Side-chain swaps in a nanobody against a Bacteroidota Aha1-like protein

The target was a Bacteroidota protein containing an Activator of Hsp90 ATPase homologue 1/2-like C-terminal domain. Its site combined aromatic and aliphatic side chains with several acidic ones, mostly in loops and helical structure.

Target sequence: MKPGNLVATVLVGSPLDIVWKNWITPEDIKKWNIPFDNWCCPVVENEVKEGGRFFFRMETKDGREGFDHKGKYDEVIPLQYIKYTQDDGRKSVIEFQQIDRNTIVRESFEPEKLVPDEVQQEFCQSVLQRFKTYVEEKDEIAEQIKSG

Starting nanobody, 125 residues: QVQLVESGGGSVQAGGSLRLSCAASGSIGSNSFVGWFRQAPGKEREGVAALNTDRGKAYYANSVKGRFTVSLDNAKNTVYLQMNSLKPEDTALYYCAASRNEPPRNFFKGNAHYWGQGTQVTVSA

Modelled complex:
Amino acid sequence: MKPGNLVATVLVGSPLDIVWKNWITPEDIKKWNIPFDNWCCPVVENEVKEGGRFFFRMETKDGREGFDHKGKYDEVIPLQYIKYTQDDGRKSVIEFQQIDRNTIVRESFEPEKLVPDEVQQEFCQSVLQRFKTYVEEKDEIAEQIKSG
Amino acid sequence: QVQLVESGGGSVQAGGSLRLSCAASGSIGSNSFVGWFRQAPGKEREGVAALNTDRGKAYYANSVKGRFTVSLDNAKNTVYLQMNSLKPEDTALYYCAASRNEPPRNFFKGNAHYWGQGTQVTVSA
């Protein structure tokens, strides 16, 4: 763990391969990468490989406010971790660890200086929580269809 | 339209306390965030504290957390900043600010829609 980094963690009640797929797939990202109520993520470009780029647009549903999350993947080890650098130079690591039939997703990131640490940590944690909810609900629906 | 007028600035010795007030001329509760910025001579303006008006959640710059408290009195349409354990580094011009429909991150980056004129706080060693 790099000193000064902020950390957010979630335990997802789904296997690693399902969690990984939902993390990297643009159509899924558009559905879970929503930072606040009344916001959406209408544009996702995600080239998940070393040297690949990503671009996520988050904005209010009326389109009046928004921001971009963009950068470059430094290292991608499928089903294990992703290292990336945002365009402002801040580095992050996303780690995936399967425990039994569940998956721990842990994001460690360099904070930006103008924003309180609590604000940044809460933002990241809330997005991870939305990801957890999205994957678990989608997985439950798929299990019900298979069982039915 | 919201007009913001700060008061309560002044001089105090290190370790002392001050309470800043920000009277609003329009409904302050219709803004997503209300809070305080400060700017010392030759430095960038920085966010100090903000209050999410819907949730009642307060956020603080790392340098002031545990010492400063932001609050809102809806009946008086007034935002407060209680500053305790003041340090010489807290010397600055303090601005009240309000913003509509912004994430906390954007507010702290200075993306507020309404600004006061500022009130001076000076903390001597």

All structures and effects on binding were computed predictions, not measurements. Numbering is sequential along each chain and follows no antibody scheme.

Initially, the binder's CDR3 laid P103 against target F36 and W39, P104 against target F36 and V119, and F108 across target V115, P116 and V119. Binder R105 and K109 formed salt bridges with target E112. From CDR2, K57 paired with target E118 and E122, while Y59 rested on target V119 and hydrogen-bonded to target E122.

The P104S+F108L variant was predicted to bind more weakly than the starting design. Both swaps reduced the nonpolar surface available to the target patch around V119. The variant could not be placed reliably, so lost packing was only an inference, and neither swap could be blamed alone.

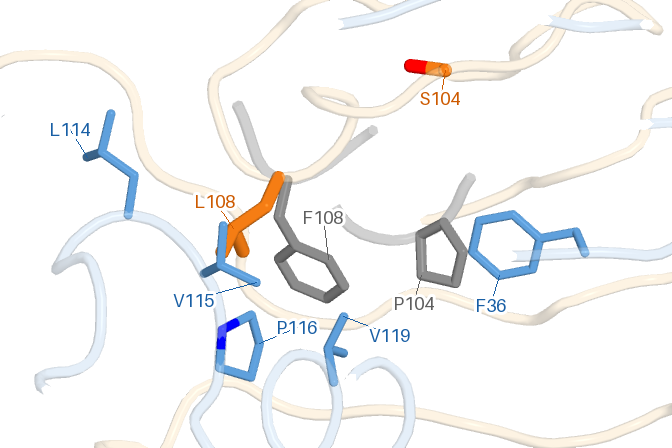
P104S+F108L is overlaid on the earlier pose, with old side chains gray, new ones orange, and target F36, L114, V115, P116 and V119 blue. Each close-up shows one of several predicted models, with close polar atoms joined by dashes; the discussion ignores those that don't recur across predictions.

The binder with N101M matched the starting design in predicted binding. In CDR3, methionine packed against target N38, which asparagine had only grazed, but the added contact brought no evident benefit and the swap was not kept.

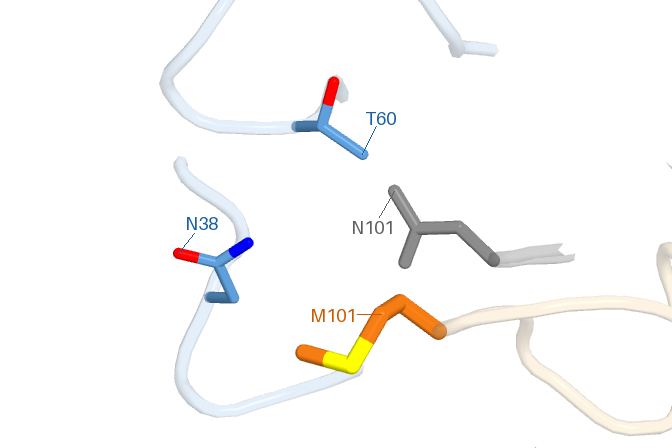
N101M is shown with target N38 and T60.

Carrying Y59E+K109P, the binder was predicted to underperform the starting design. The swaps removed the tyrosine that met target V119 and E122 and the lysine that met target E112 and V115. Either loss could have mattered, and no dependable pose emerged.

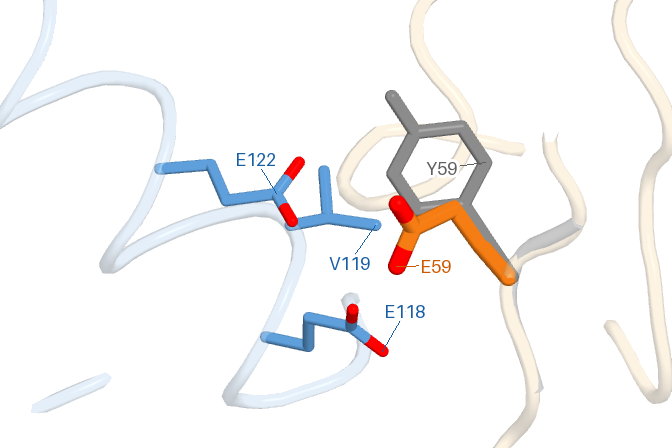
Y59E is overlaid on the earlier pose beside target E118, V119 and E122.

On its own, Y59E hindered predicted binding. The pose was again uncertain, but this swap was evidently enough to do harm. It replaced an aromatic ring with a carboxylate near target E118 and E122, plausibly trading packing for repulsion.

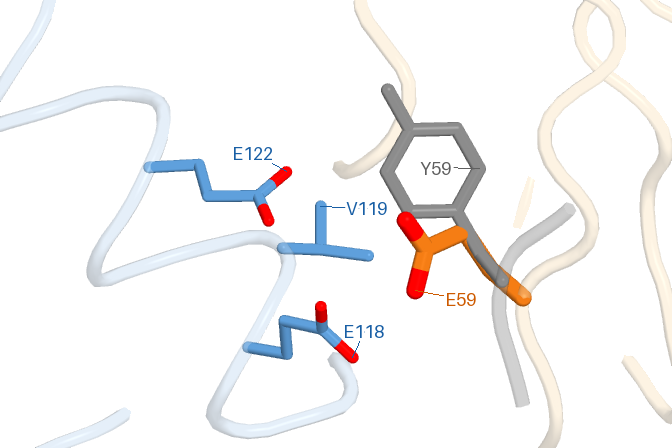
Y59E is shown with target E118, V119 and E122.

When N101S was introduced, predicted binding improved greatly. Where asparagine had brushed target N38, serine hydrogen-bonded to target E65. The backbones of binder E102 and Y60 gained hydrogen bonds to target E65 and E118, respectively, although binder K57 lost its bridge to the latter. The short hydroxyl side chain probably helped the loop settle against the target. This became the best design so far.

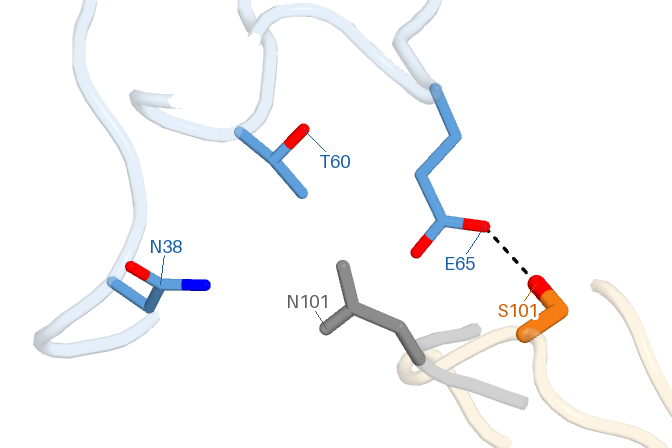
N101S is shown with target N38, T60 and E65.

Set against that design, the P103L+F108W variant was predicted to bind more tightly. Leucine gave up target F36, retained W39 and reached F67 and F123. Tryptophan covered target V115 as well as P116 and V119, the residues phenylalanine had touched in the preceding design. Binder K57 gained a bridge to target E122, while binder Y60 and N62 lost hydrogen bonds. Fuller coverage of nonpolar surface was a likely explanation, and both swaps were carried forward.

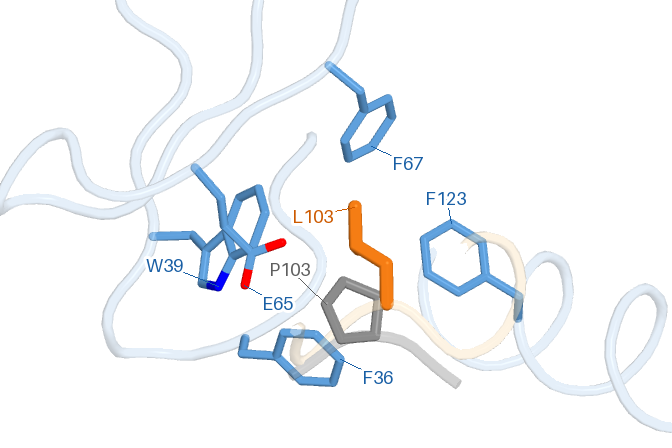
P103L is shown with target F36, W39, E65, F67 and F123.

The binder with R105I fell short of the best design so far in predicted binding. Arginine had bridged to target E112 while lying near the like-charged target R90. Isoleucine instead packed on target E112 and V115, and a branched hydrocarbon pressed against a carboxylate may have been a poor exchange.

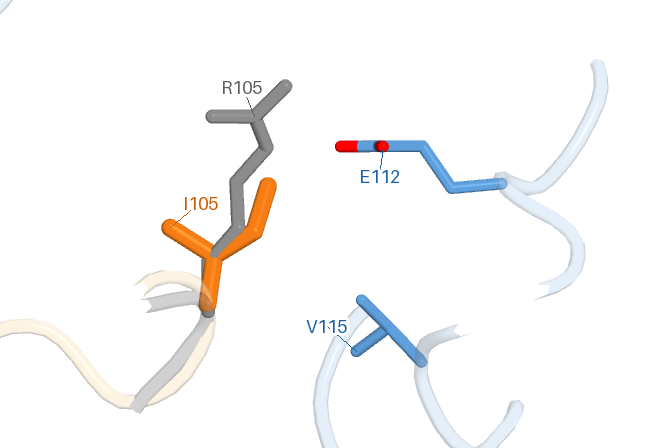
R105I is shown with target E112 and V115.

Carrying P104W, the binder was predicted to underperform the best design so far. Proline had rested on target V119, whereas tryptophan spread over target V115, V119, Q120 and F123. Binder L103 lost its hold on target F123, suggesting that the large ring gained its contacts at a neighbour's expense.

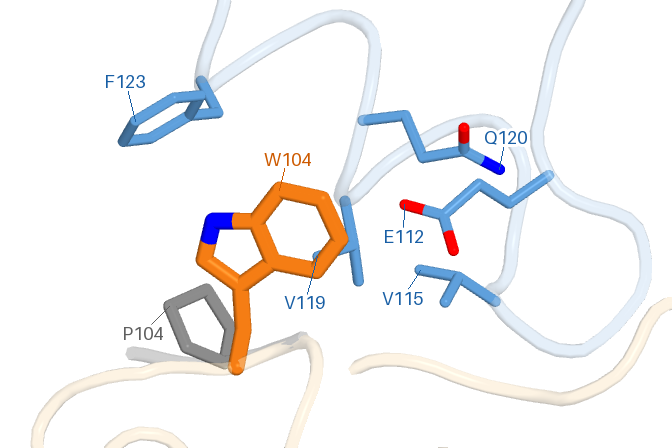
P104W is shown with target E112, V115, V119, Q120 and F123.

For this binder, P104A+R105A helped predicted binding. A104 only skimmed target V119, where proline had packed. A105 settled on target V115, giving up both the bridge to target E112 and the proximity to target R90. That bridge was therefore dispensable in this setting. Small side chains may have eased the loop's fit, although their separate effects were unresolved. Both were kept in the new best design so far.

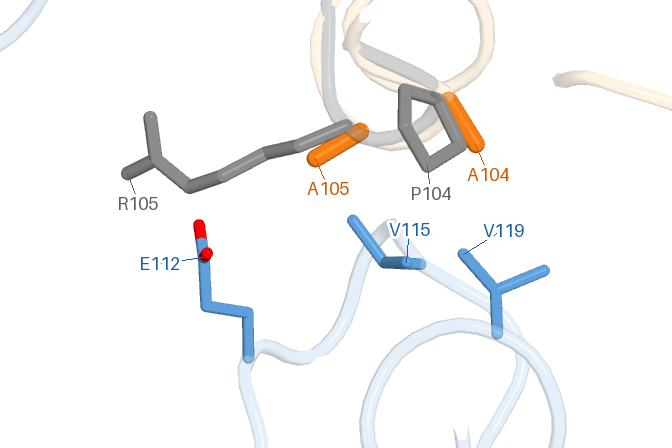
P104A+R105A is shown with target E112, V115 and V119.

When S30D was introduced, predicted binding held steady. Neither serine nor aspartate at this CDR1 position made lasting contact with the target, and the swap was set aside.

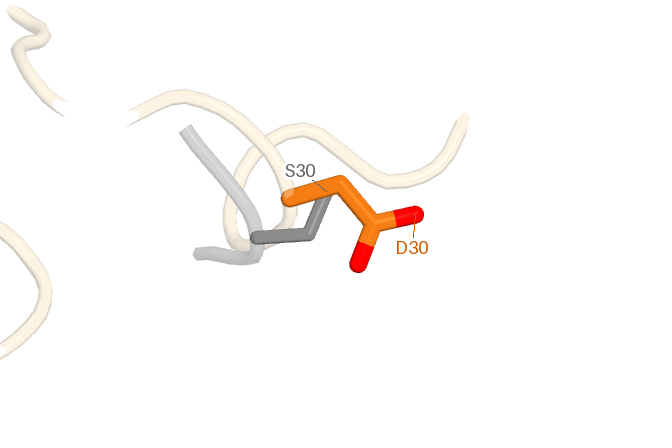
S30D is shown with no target residue near enough to draw.

The R100D+H113D variant was predicted to bind more weakly than the best design so far. In CDR3, arginine had grazed target R64 and E65, aspartate grazed only the latter, and position 113 made no stable contact either way. Binder N106 even gained a hydrogen bond to target E65. The contacts did not explain the decline, though added negative charge may have suited the acidic site poorly.

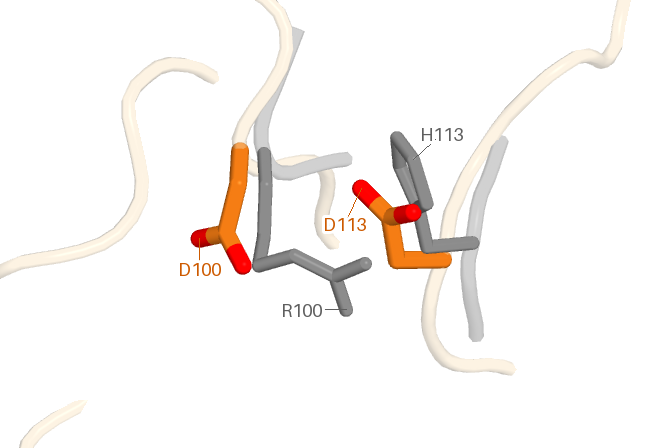
R100D+H113D is shown with no target residue in drawing range.

The binder with Y59R+A105V trailed the best design so far in modelled binding. Arginine replaced tyrosine's packing and hydrogen bond at target E122 with salt bridges to target E118 and E122, but binder R55 and K57 lost their own bridges there. Valine added target F123 to alanine's contact with target V115, and other CDR3 contacts formed nearby. Arginine may simply have displaced its neighbours, although valine's share was unknown.

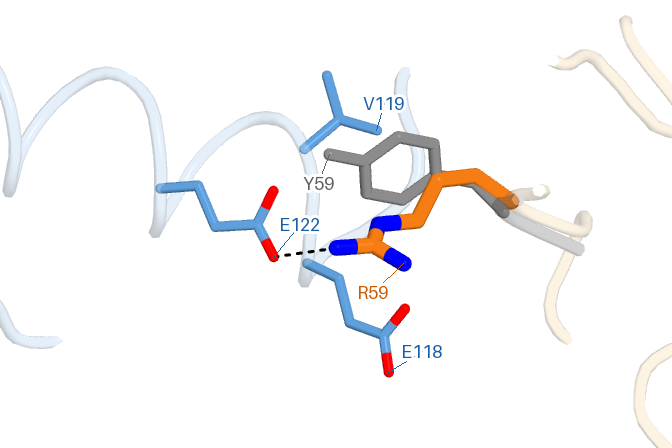
Y59R is shown with target E118, V119 and E122.

Carrying Y59R+N106D, the binder was also predicted to underperform. Arginine again bridged to target E118 and E122 as binder R55 and K57 each lost a bridge. In CDR3, aspartate put a negative charge near target E65, which asparagine had lightly touched, and L103 slipped off target F123. Competition among the binder's cations and repulsion from the target were both plausible costs.

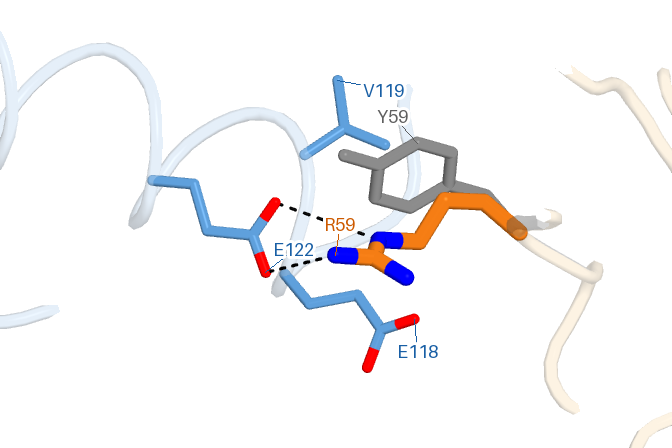
Y59R is drawn beside target E118, V119 and E122.

For this binder, R55Y+A104I hindered predicted binding severely. In CDR2, tyrosine made no lasting contact where arginine had bridged to target E122. Isoleucine packed on target V119 more fully than alanine had, yet binder Y59 lost its packing on target E118 and E122. The missing charge, the added bulk or both may have unsettled CDR2 on the target helix.

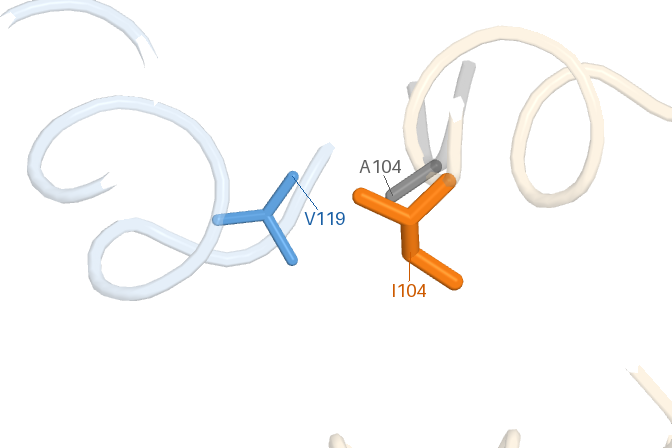
A104I is shown with target V119.

When E102T+N106R was introduced, predicted binding declined. Despite lying near the like-charged target E65, binder E102 had hydrogen-bonded to it through the backbone, and also to target N38 and W39. Threonine retained only the packing on target F36. Arginine bridged to target E65 and bonded to the backbone of target G66, while binder L103 lost target F123. The new charge pair apparently could not repay those losses.

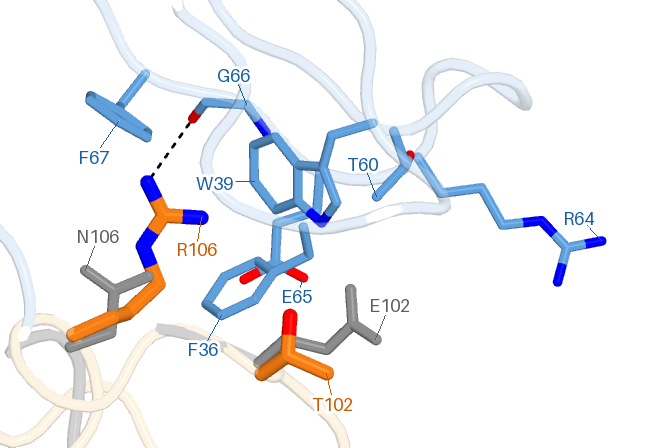
E102T+N106R is shown with target residues including F36, W39, E65 and G66.

The Y59K+R100N variant was predicted to bind far more weakly than the best design so far. Tyrosine had packed across target E118, V119 and E122, whereas arginine had only brushed target R64 and E65. Losing the ring was thus the likelier cause, but the swaps came together and gave no trustworthy pose.

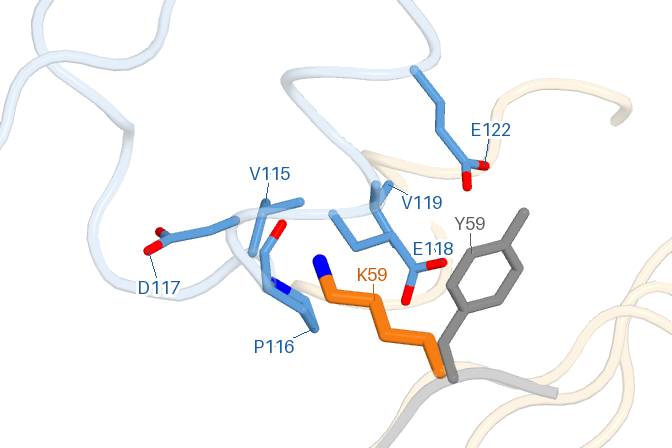
Y59K is overlaid on the earlier pose near target residues including E118, V119 and E122.

The binder with R100Q+S101N fell below the best design so far in computed binding. Glutamine lost arginine's glancing contacts, and the restored asparagine lay against target E65 without serine's hydrogen bond. New bonds to that glutamate from binder N106 and the L103 backbone did not appear to compensate, consistent with the earlier benefit of serine alone.

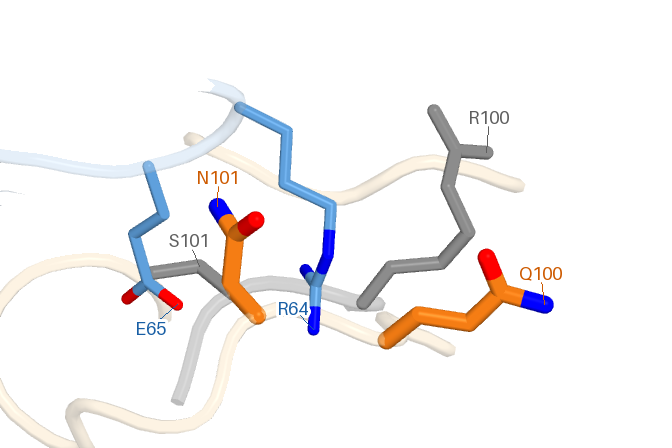
R100Q+S101N is shown with target R64 and E65.

Carrying A112V, the binder was predicted to match the best design so far. Neither side chain at this CDR3 position engaged the target consistently. Elsewhere, a bridge formed between binder E102 and target R64 while that between binder R55 and target E122 disappeared. The swap was not kept.

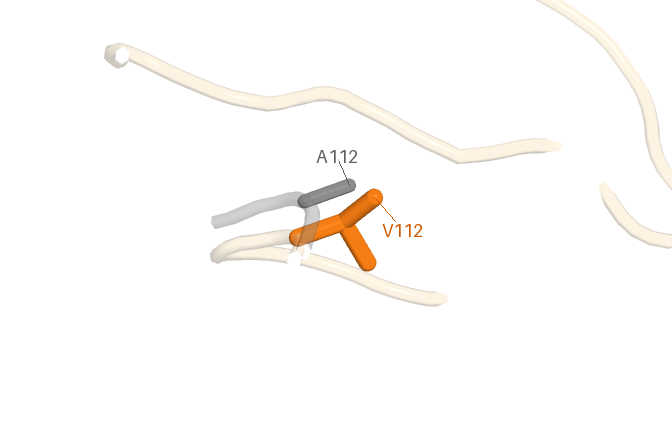
A112V is shown with no target residue close enough to include.

The best design overall carried N101S+P103L+P104A+R105A+F108W. It was predicted to bind far better than the starting nanobody, with a confidently modelled interface.

Final sequence: QVQLVESGGGSVQAGGSLRLSCAASGSIGSNSFVGWFRQAPGKEREGVAALNTDRGKAYYANSVKGRFTVSLDNAKNTVYLQMNSLKPEDTALYYCAASRSELAANFWKGNAHYWGQGTQVTVSA

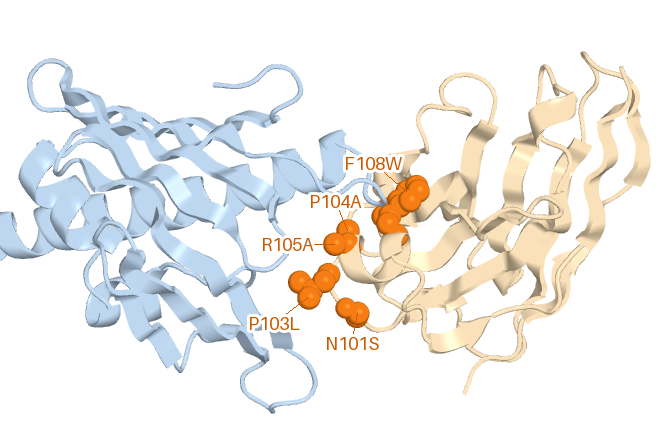
The final complex is shown with the target pale blue, the binder pale orange and the changed side chains as orange spheres.

Overall, the predictions favored a CDR3 with serine at 101 to bond to target E65, glutamate at 102 to bond to target N38 and W39, and leucine at 103 against target W39, F67 and F123. Alanines together suited 104 and 105, while W108 covered target V115 and P116, and binder K109 paired with target E112. In CDR2, they favored tyrosine at 59 lying on the target helix, with R55 and K57 supplying positive charge to its glutamates.

The changes to avoid, several of them seen only in pairs, were a charge of either sign at binder position 59, bulky or branched side chains at 104 and 105, and new acids near target E65. Added contacts often failed to improve predicted binding when neighbouring residues lost theirs.